Scientist: The target is a recombinase from Cupriavidus: MPATHHPRATHNLAFYLSVIRLLIDGVRAGLTHAKLATLLNSSQLPSPSGSSWTSTSVKLALHKCKHPDERPSKIYQAICRLVFVGMLSREDGQVLTTRKGFGDIL

The starting nanobody is: EVKLVESGGGLVQPGGSLRLSCAASGSISRPNLMGWYRQTPGKQRDLVADITSDGNTFYGDSVKGRFTISRDNTKNTVYLQMNSLKPEDTAVYYCYGVTRNLVEYWGQGTQVTVSS

Predicted starting complex, target first:
């Protein structure tokens, strides 16, 4: 892993990017929450709390990305940072954040 | 519309301090990311610091330990306390925000000049 001049903060972004990329790819591929949890765990990417993924925790994580108005999840917050720094396109981030039939203005 | 207005820039000697403010107006109550980047002519923008509505912070390597970002959600304002300023910190500092729909907003910038 690159460790030249990007210490812990950059490392945290790289971890979140890896998780977020797999979530996006799985959603686009139509994977079930259980298969997506298996993919994340087999890629050795634990949840932000350090636990293994379950079908339920994937479902909750995806739900929180679409409903950030409550207490925003760490994954949602990372999507915002990654889009701003250009490591994730807006279109890709919106796979996780956009509710059907509603945008930010609603 | 969201409108971001920066203030607090200026001229300061090396080792000095400045405090930048960025006030957001409009629909800033949604969960979002706010922060600062800086631009030096001929270089790519440099992410300085940001903070989420939940208080999670990020700092660029060149400013970590010297700069502190904070946020007052009741005033829709983010602050950047800049200590131990160096000539290398000279730049235009822009406030930015990212909405829940991942739309980016920028302020007009405030000049910070650290002259020896």
């Amino acid at each position: 892993m690159p460790a030249t001049h990007h210490p812990r903060a950059t490392h945290n972004l790289a971890f979140y990017l890896s998780v977020i990329r797999l979530l996006i790819d799985g959603v686009r591929a139509g994977l079930t929450h259980a298969k997506l949890a298996t993919l994340l765990n087999s890629s050795q990417l634990p949840s932000p709390s350090g636990s293994s993924w379950t079908s339920t925790s994937v479902k909750l994580a995806l739900h929180k990305c679409k409903h950030p108005d409550e207490r925003p999840s760490k994954i949602y917050q990372a999507i915002c940072r990654l889009v701003f720094v250009g490591m994730l396109s807006r279109e890709d981030g919106q796979v996780l954040t956009t509710r059907k039939g509603f945008g930010d203005i609603l | 519309e969201v409108k971001l207005v920066e203030s607090g820039g200026g001229l300061v000697q090396p080792g000095g301090s400045l405090r930048l403010s960025c006030a957001a107006s409009g629909s800033i109550s949604r969960p979002n990311l706010m922060g600062w980047y800086r631009q030096t002519p001929g270089k790519q923008r440099d992410l300085v610091a940001d903070i989420t509505s939940d208080g999670n912070t990020f700092y660029g390597d060149s400013v970590k330990g010297r700069f502190t970002i904070s946020r007052d959600n009741t005033k829709n304002t983010v602050y950047l306390q800049m200590n131990s300023l160096k000539p290398e910190d000279t730049a235009v500092y822009y406030c930015y925000g990212v909405t829940r729909n991942l739309v980016e907003y920028w302020g007009q910038g405030t000049q910070v000049t650290v002259s020896s």

Colleague: All structures and binding effects here are computed, not measured.

Scientist: Numbering each chain sequentially, what does D50N+R100H do? Nanobody D50 forms a salt bridge with target R81, while R100 forms one with target D69 and touches P68 and Y76.

Colleague: It is predicted to be damaging, and no reliable binding pose emerges. Removing two charge pairs at once may be the cause.

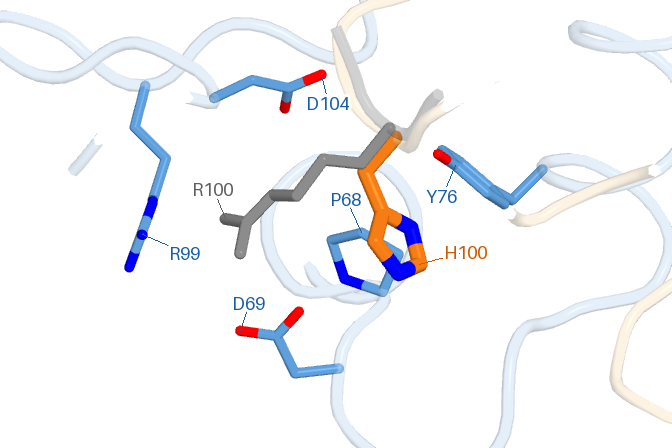
R100H is overlaid on the parent pose, with the old side chain gray, the new one orange, and target residues including P68, D69 and Y76 blue. Each close-up shows one of several predicted models, with close polar atoms joined by dashes; the text counts only contacts that most of the models share.

Scientist: And F58Y+Y96W? F58 in CDR2 rests against target R81, and Y96 in CDR3 against target F84.

Colleague: This variant is inferior by the score, and its placement is uncertain. Both positions stay aromatic, and the contacts offer no explanation.

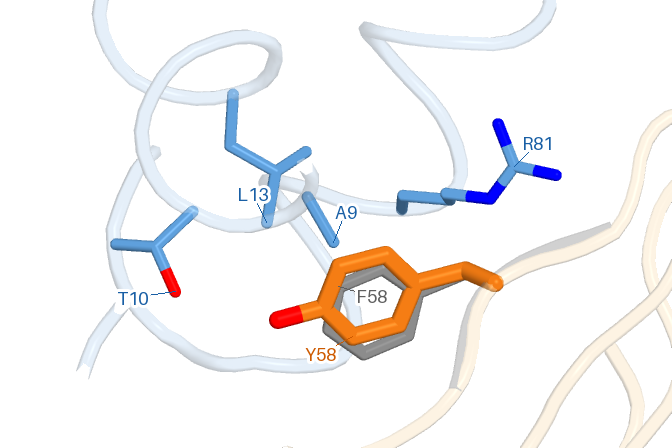
F58Y is overlaid on the parent pose near target A9, T10, L13 and R81.

Scientist: What about L33I+R100N+L102I? L33 grazes target C80 and R81, R100 pairs with D69, and L102 nestles among the target's helical residues I79, C80, R90, G93, Q94 and T97.

Colleague: The set is predicted to be damaging, with no dependable pose. Isoleucine branches nearer the backbone than leucine and may fit that pocket poorly.

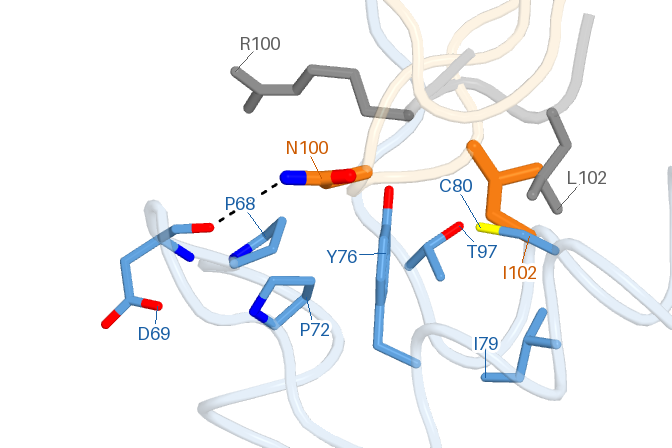
L102I and R100N appear with target D69, I79, C80 and T97.

Scientist: P31L+Y96S changes a CDR1 proline without lasting contacts and the tyrosine on target F84.

Colleague: By the score it is inferior. The pose is unresolved, but serine is probably too small to cover F84.

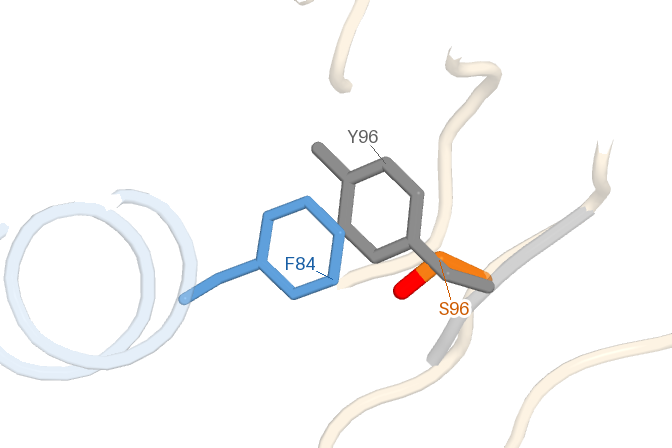
Y96S is overlaid on the parent pose beside target F84.

Scientist: How does D54N+R100Y fare? The old residues form salt bridges with R71 and D69, respectively, in a target loop.

Colleague: It is predicted to be damaging and cannot be placed reliably. Neutral side chains may suit that charged loop less well.

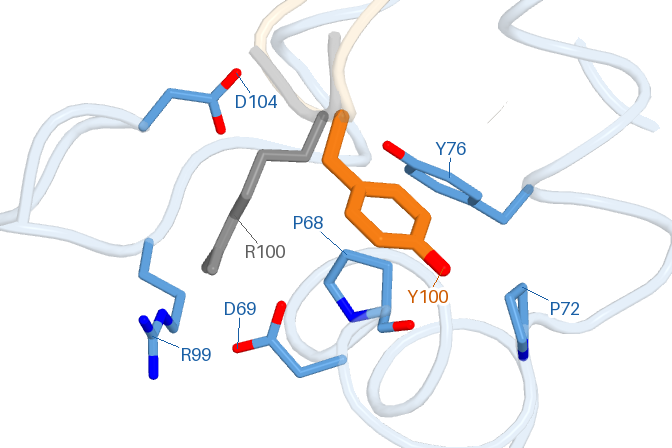
R100Y is overlaid on the parent pose near target P68, D69 and Y76.

Scientist: P31G+Y96W+N101Y alters the free proline, the tyrosine on target F84, and N101, which has a backbone hydrogen bond with target Q94.

Colleague: It is inferior by the score, without a clear pose. Glycine might loosen CDR1, or the larger rings might crowd the interface.

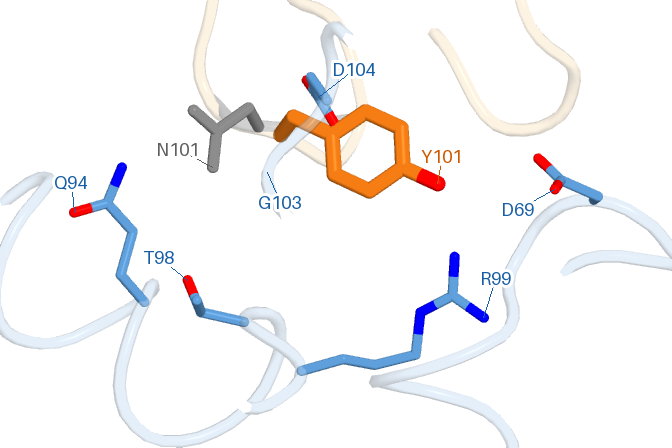
N101Y is overlaid on the parent pose near target Q94, T98 and R99.

Scientist: What about S53R+F58W+V98I? S53 brushes target P72, F58 lies on R81, and V98 meets C80.

Colleague: This is predicted to be advantageous and replaces the start as the parent sequence. R53 lightly touches target D69 and E70, W58 stays on R81, and I98 reaches F84 as well as C80. Fuller hydrophobic packing and a positive charge near acidic residues could both contribute.

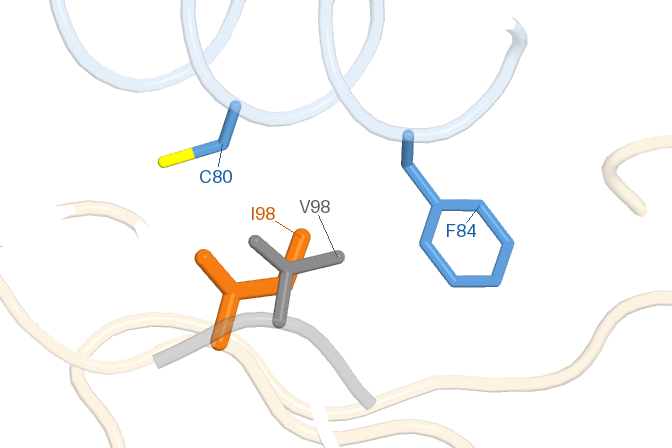
V98I appears with target C80 and F84.

Scientist: D50W+E104I replaces the aspartate paired with target R81 and the glutamate lying against target F84.

Colleague: It is far inferior by the score. No trustworthy pose emerges, but a bulky ring at position 50 plausibly crowds R81 while leaving its charge unpaired.

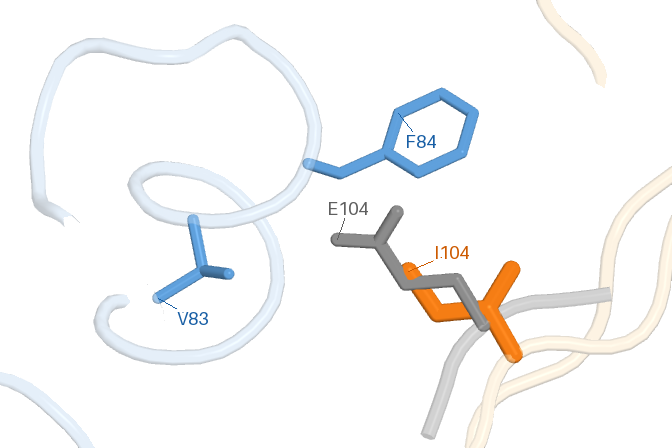
E104I is overlaid on the parent pose beside target V83 and F84.

Scientist: And R100G+L102P? R100 contacts target P68, D69 and Y76, and L102 occupies the helical pocket.

Colleague: That is predicted to be severely damaging, leaving the pose undefined. Glycine removes a side chain and proline constrains the backbone, so CDR3 may lose both contacts and shape.

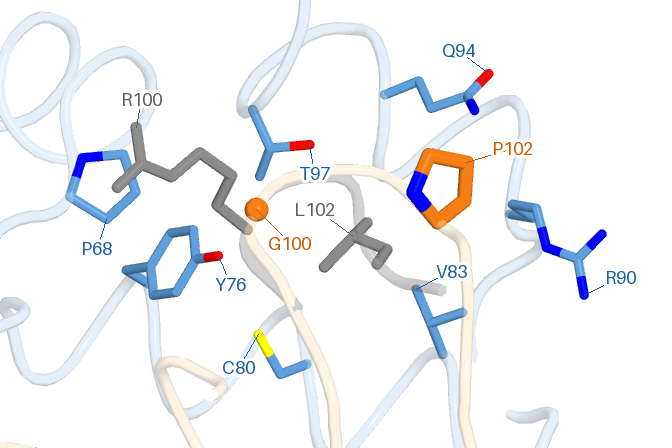
L102P and R100G appear with target P68, Y76, C80 and Q94.

Scientist: D50E+Y105R lengthens the partner of target R81 and replaces a tyrosine with no consistent contact.

Colleague: By the score it is far inferior, with no settled pose. The salt bridge may require aspartate's shorter reach, although Y105R could equally be responsible.

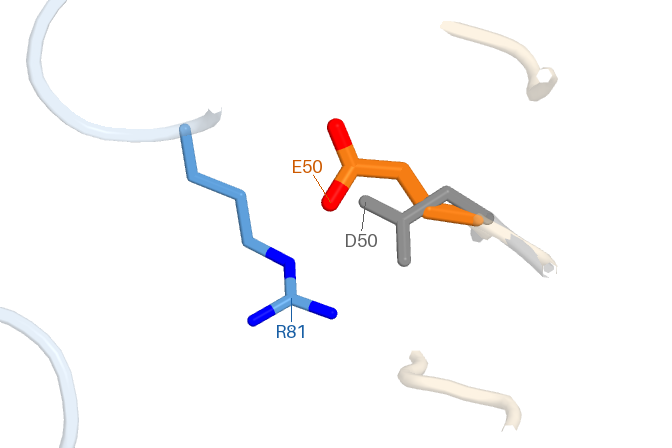
D50E is overlaid on the parent pose beside target R81.

Scientist: What does N56S+L102F do? N56 skims target Q77, and L102 contacts I79, C80, G93, Q94 and T97.

Colleague: It is superior by the score and becomes the parent sequence. S56 still skims Q77, while F102 keeps leucine's partners and adds target V83 and R90, with a backbone hydrogen bond to R90. Nanobody N32 and L33 gain contacts, while its T99 and N101 lose backbone hydrogen bonds. The ring probably fills the pocket better, though its effect is not isolated.

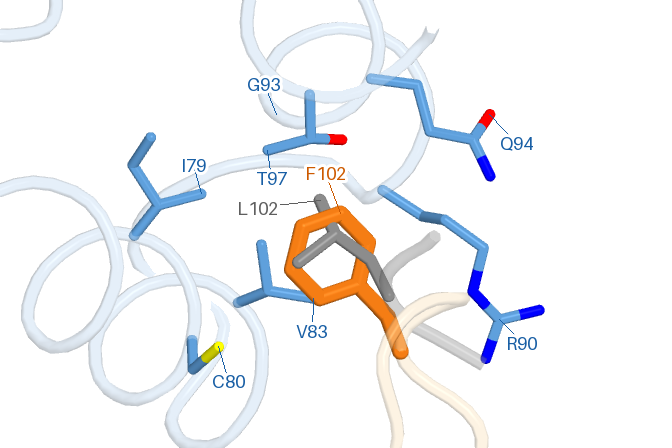
L102F appears with target I79, C80, V83, R90, G93, Q94 and T97.

Scientist: And D54F+W58T? D54 lies against target R71, and W58 against R81.

Colleague: The pair is predicted to be strongly damaging, with no credible pose. Those arginines likely favor an acid nearby and a broad ring to lie on.

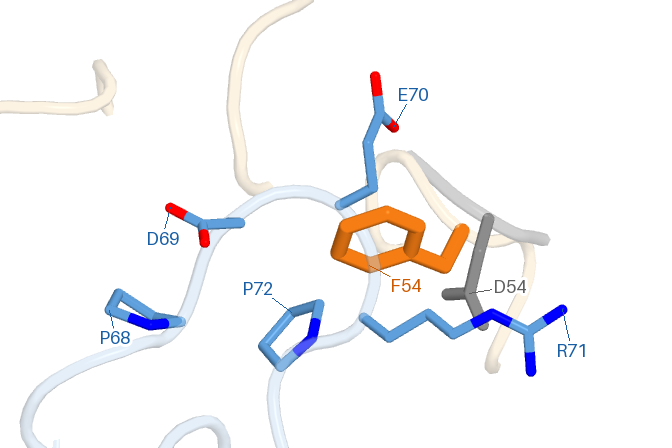
D54F is overlaid on the parent pose beside target P68 through P72.

Scientist: N32D+T99L changes two neighbors of target Y76: N32 presses against it and hydrogen-bonds to it, while T99 only grazes it.

Colleague: This is predicted to be advantageous, so both mutations join the parent sequence. D32 keeps both interactions, and L99 has no stable contact. Nanobody L33 gains target C80, while R100 loses its bonds to target K66 and D69. Aspartate may accept the tyrosine's hydrogen bond more strongly, but the contacts do not clearly explain the gain.

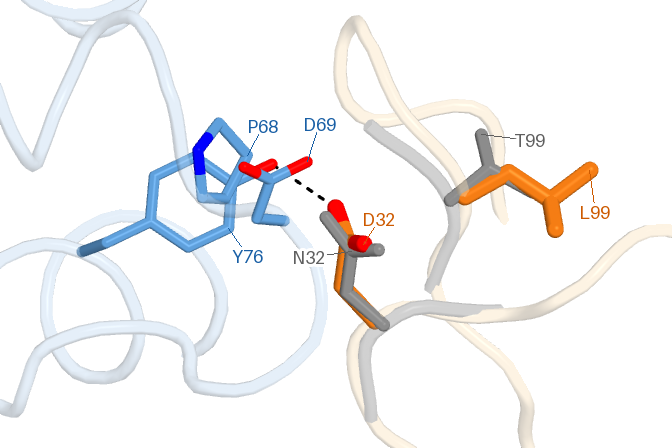
N32D and T99L appear with target P68, D69 and Y76.

Scientist: What about D32I+N101Y? D32 bonds to target Y76, and N101 now just brushes R90, Q94 and T98.

Colleague: It is inferior by the score. I32 shifts to target P72, and Y101 meets the target's F102 and I105, while nanobody L33, T52 and D54 each lose packing. The new contacts apparently fail to offset these losses and the missing Y76 bond.

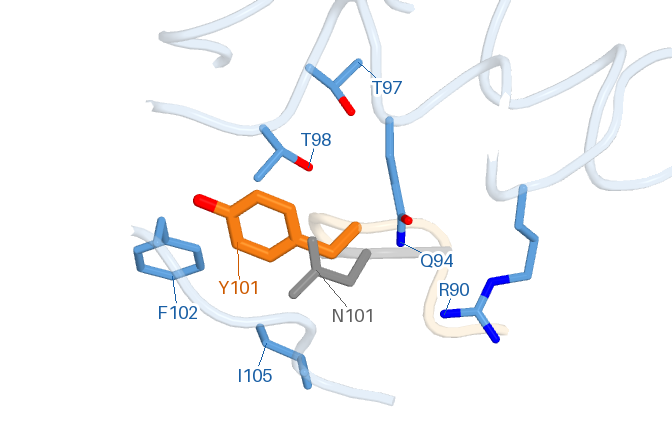
N101Y appears with target R90, Q94, F102 and I105.

Scientist: And R53H+I98Y? R53 now lies along target D69 and E70, hydrogen-bonding to the D69 backbone, and I98 spans C80 and F84.

Colleague: It is predicted to be highly damaging. H53 touches target P72 instead, and Y98 keeps C80 but trades F84 for Y76. Salt bridges form elsewhere, but nanobody L33 and D54 lose packing. Histidine may be too short for the acidic loop, and tyrosine too large for isoleucine's niche.

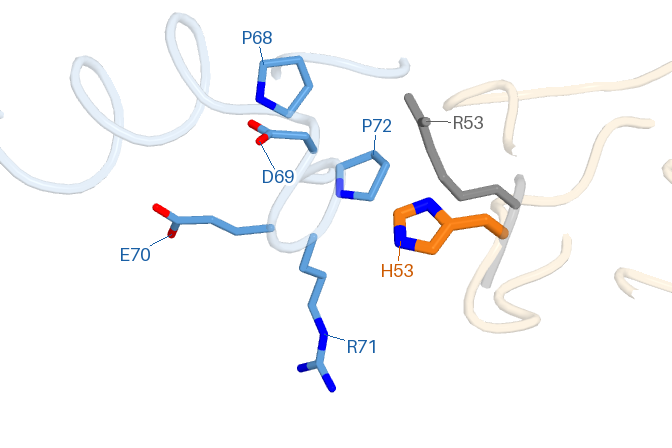
R53H appears with target P68 through P72.

Scientist: D32M+Y96F+F102I changes the residues on target Y76, on target F84 and in the helical pocket.

Colleague: By the score, this variant is inferior. M32 touches target P68, P72 and Y76 without the hydrogen bond, and F96 retains F84. I102 loses packing with I79, C80, R90 and Q94, although nanobody N101 gains hydrogen bonds nearby. An underfilled pocket and the lost Y76 bond are plausible causes.

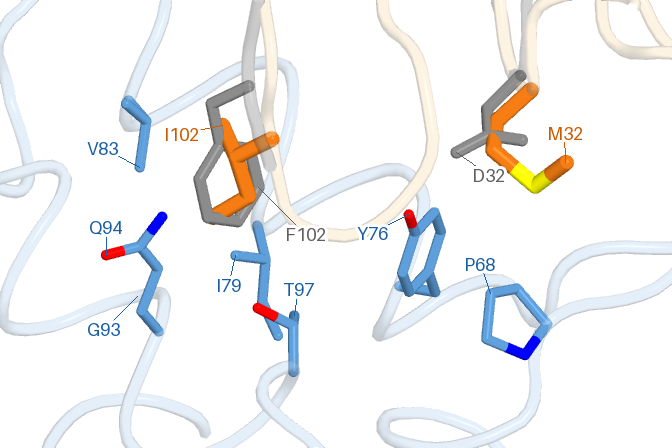
F102I and D32M appear with target P68, Y76, V83, G93 and T97.

Scientist: Which design is best overall?

Colleague: The one carrying N32D+S53R+N56S+F58W+V98I+T99L+L102F, which has a confidently modelled interface and is far superior to the start by the score: EVKLVESGGGLVQPGGSLRLSCAASGSISRPDLMGWYRQTPGKQRDLVADITRDGSTWYGDSVKGRFTISRDNTKNTVYLQMNSLKPEDTAVYYCYGILRNFVEYWGQGTQVTVSS

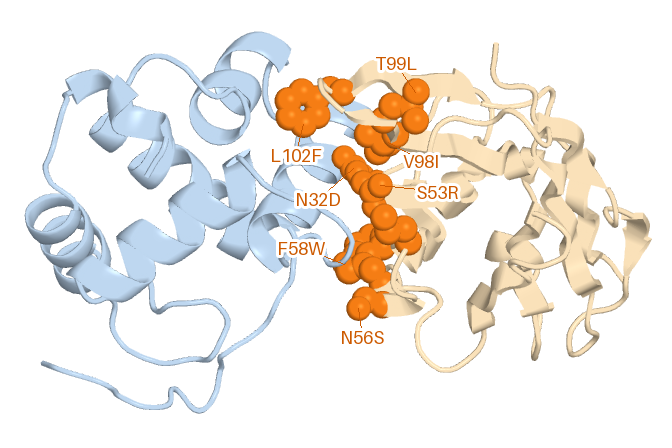
The final complex shows the target in pale blue and the nanobody in pale orange, with mutated side chains as orange spheres.

Scientist: So what does this target want from a binder?

Colleague: The predictions favor hydrophobic packing on its helices: F102 in the pocket, I98 across target C80 and F84, and nanobody Y96, E104 and framework Y37, R45 and L47 around F84. They favor D50 and W58 as acidic and aromatic partners for target R81, and a hydrogen-bond acceptor at position 32 for target Y76. Along the charged loop, nanobody R30 and R53 meet the acidic residues, while D54 pairs with target R71.

They disfavor replacing D50, D54 or R100, small side chains at 58 or 96, nonpolar ones at 32, tyrosine at 98, and isoleucine or proline at 102. Because every variant combines mutations, each single-position preference remains an inference.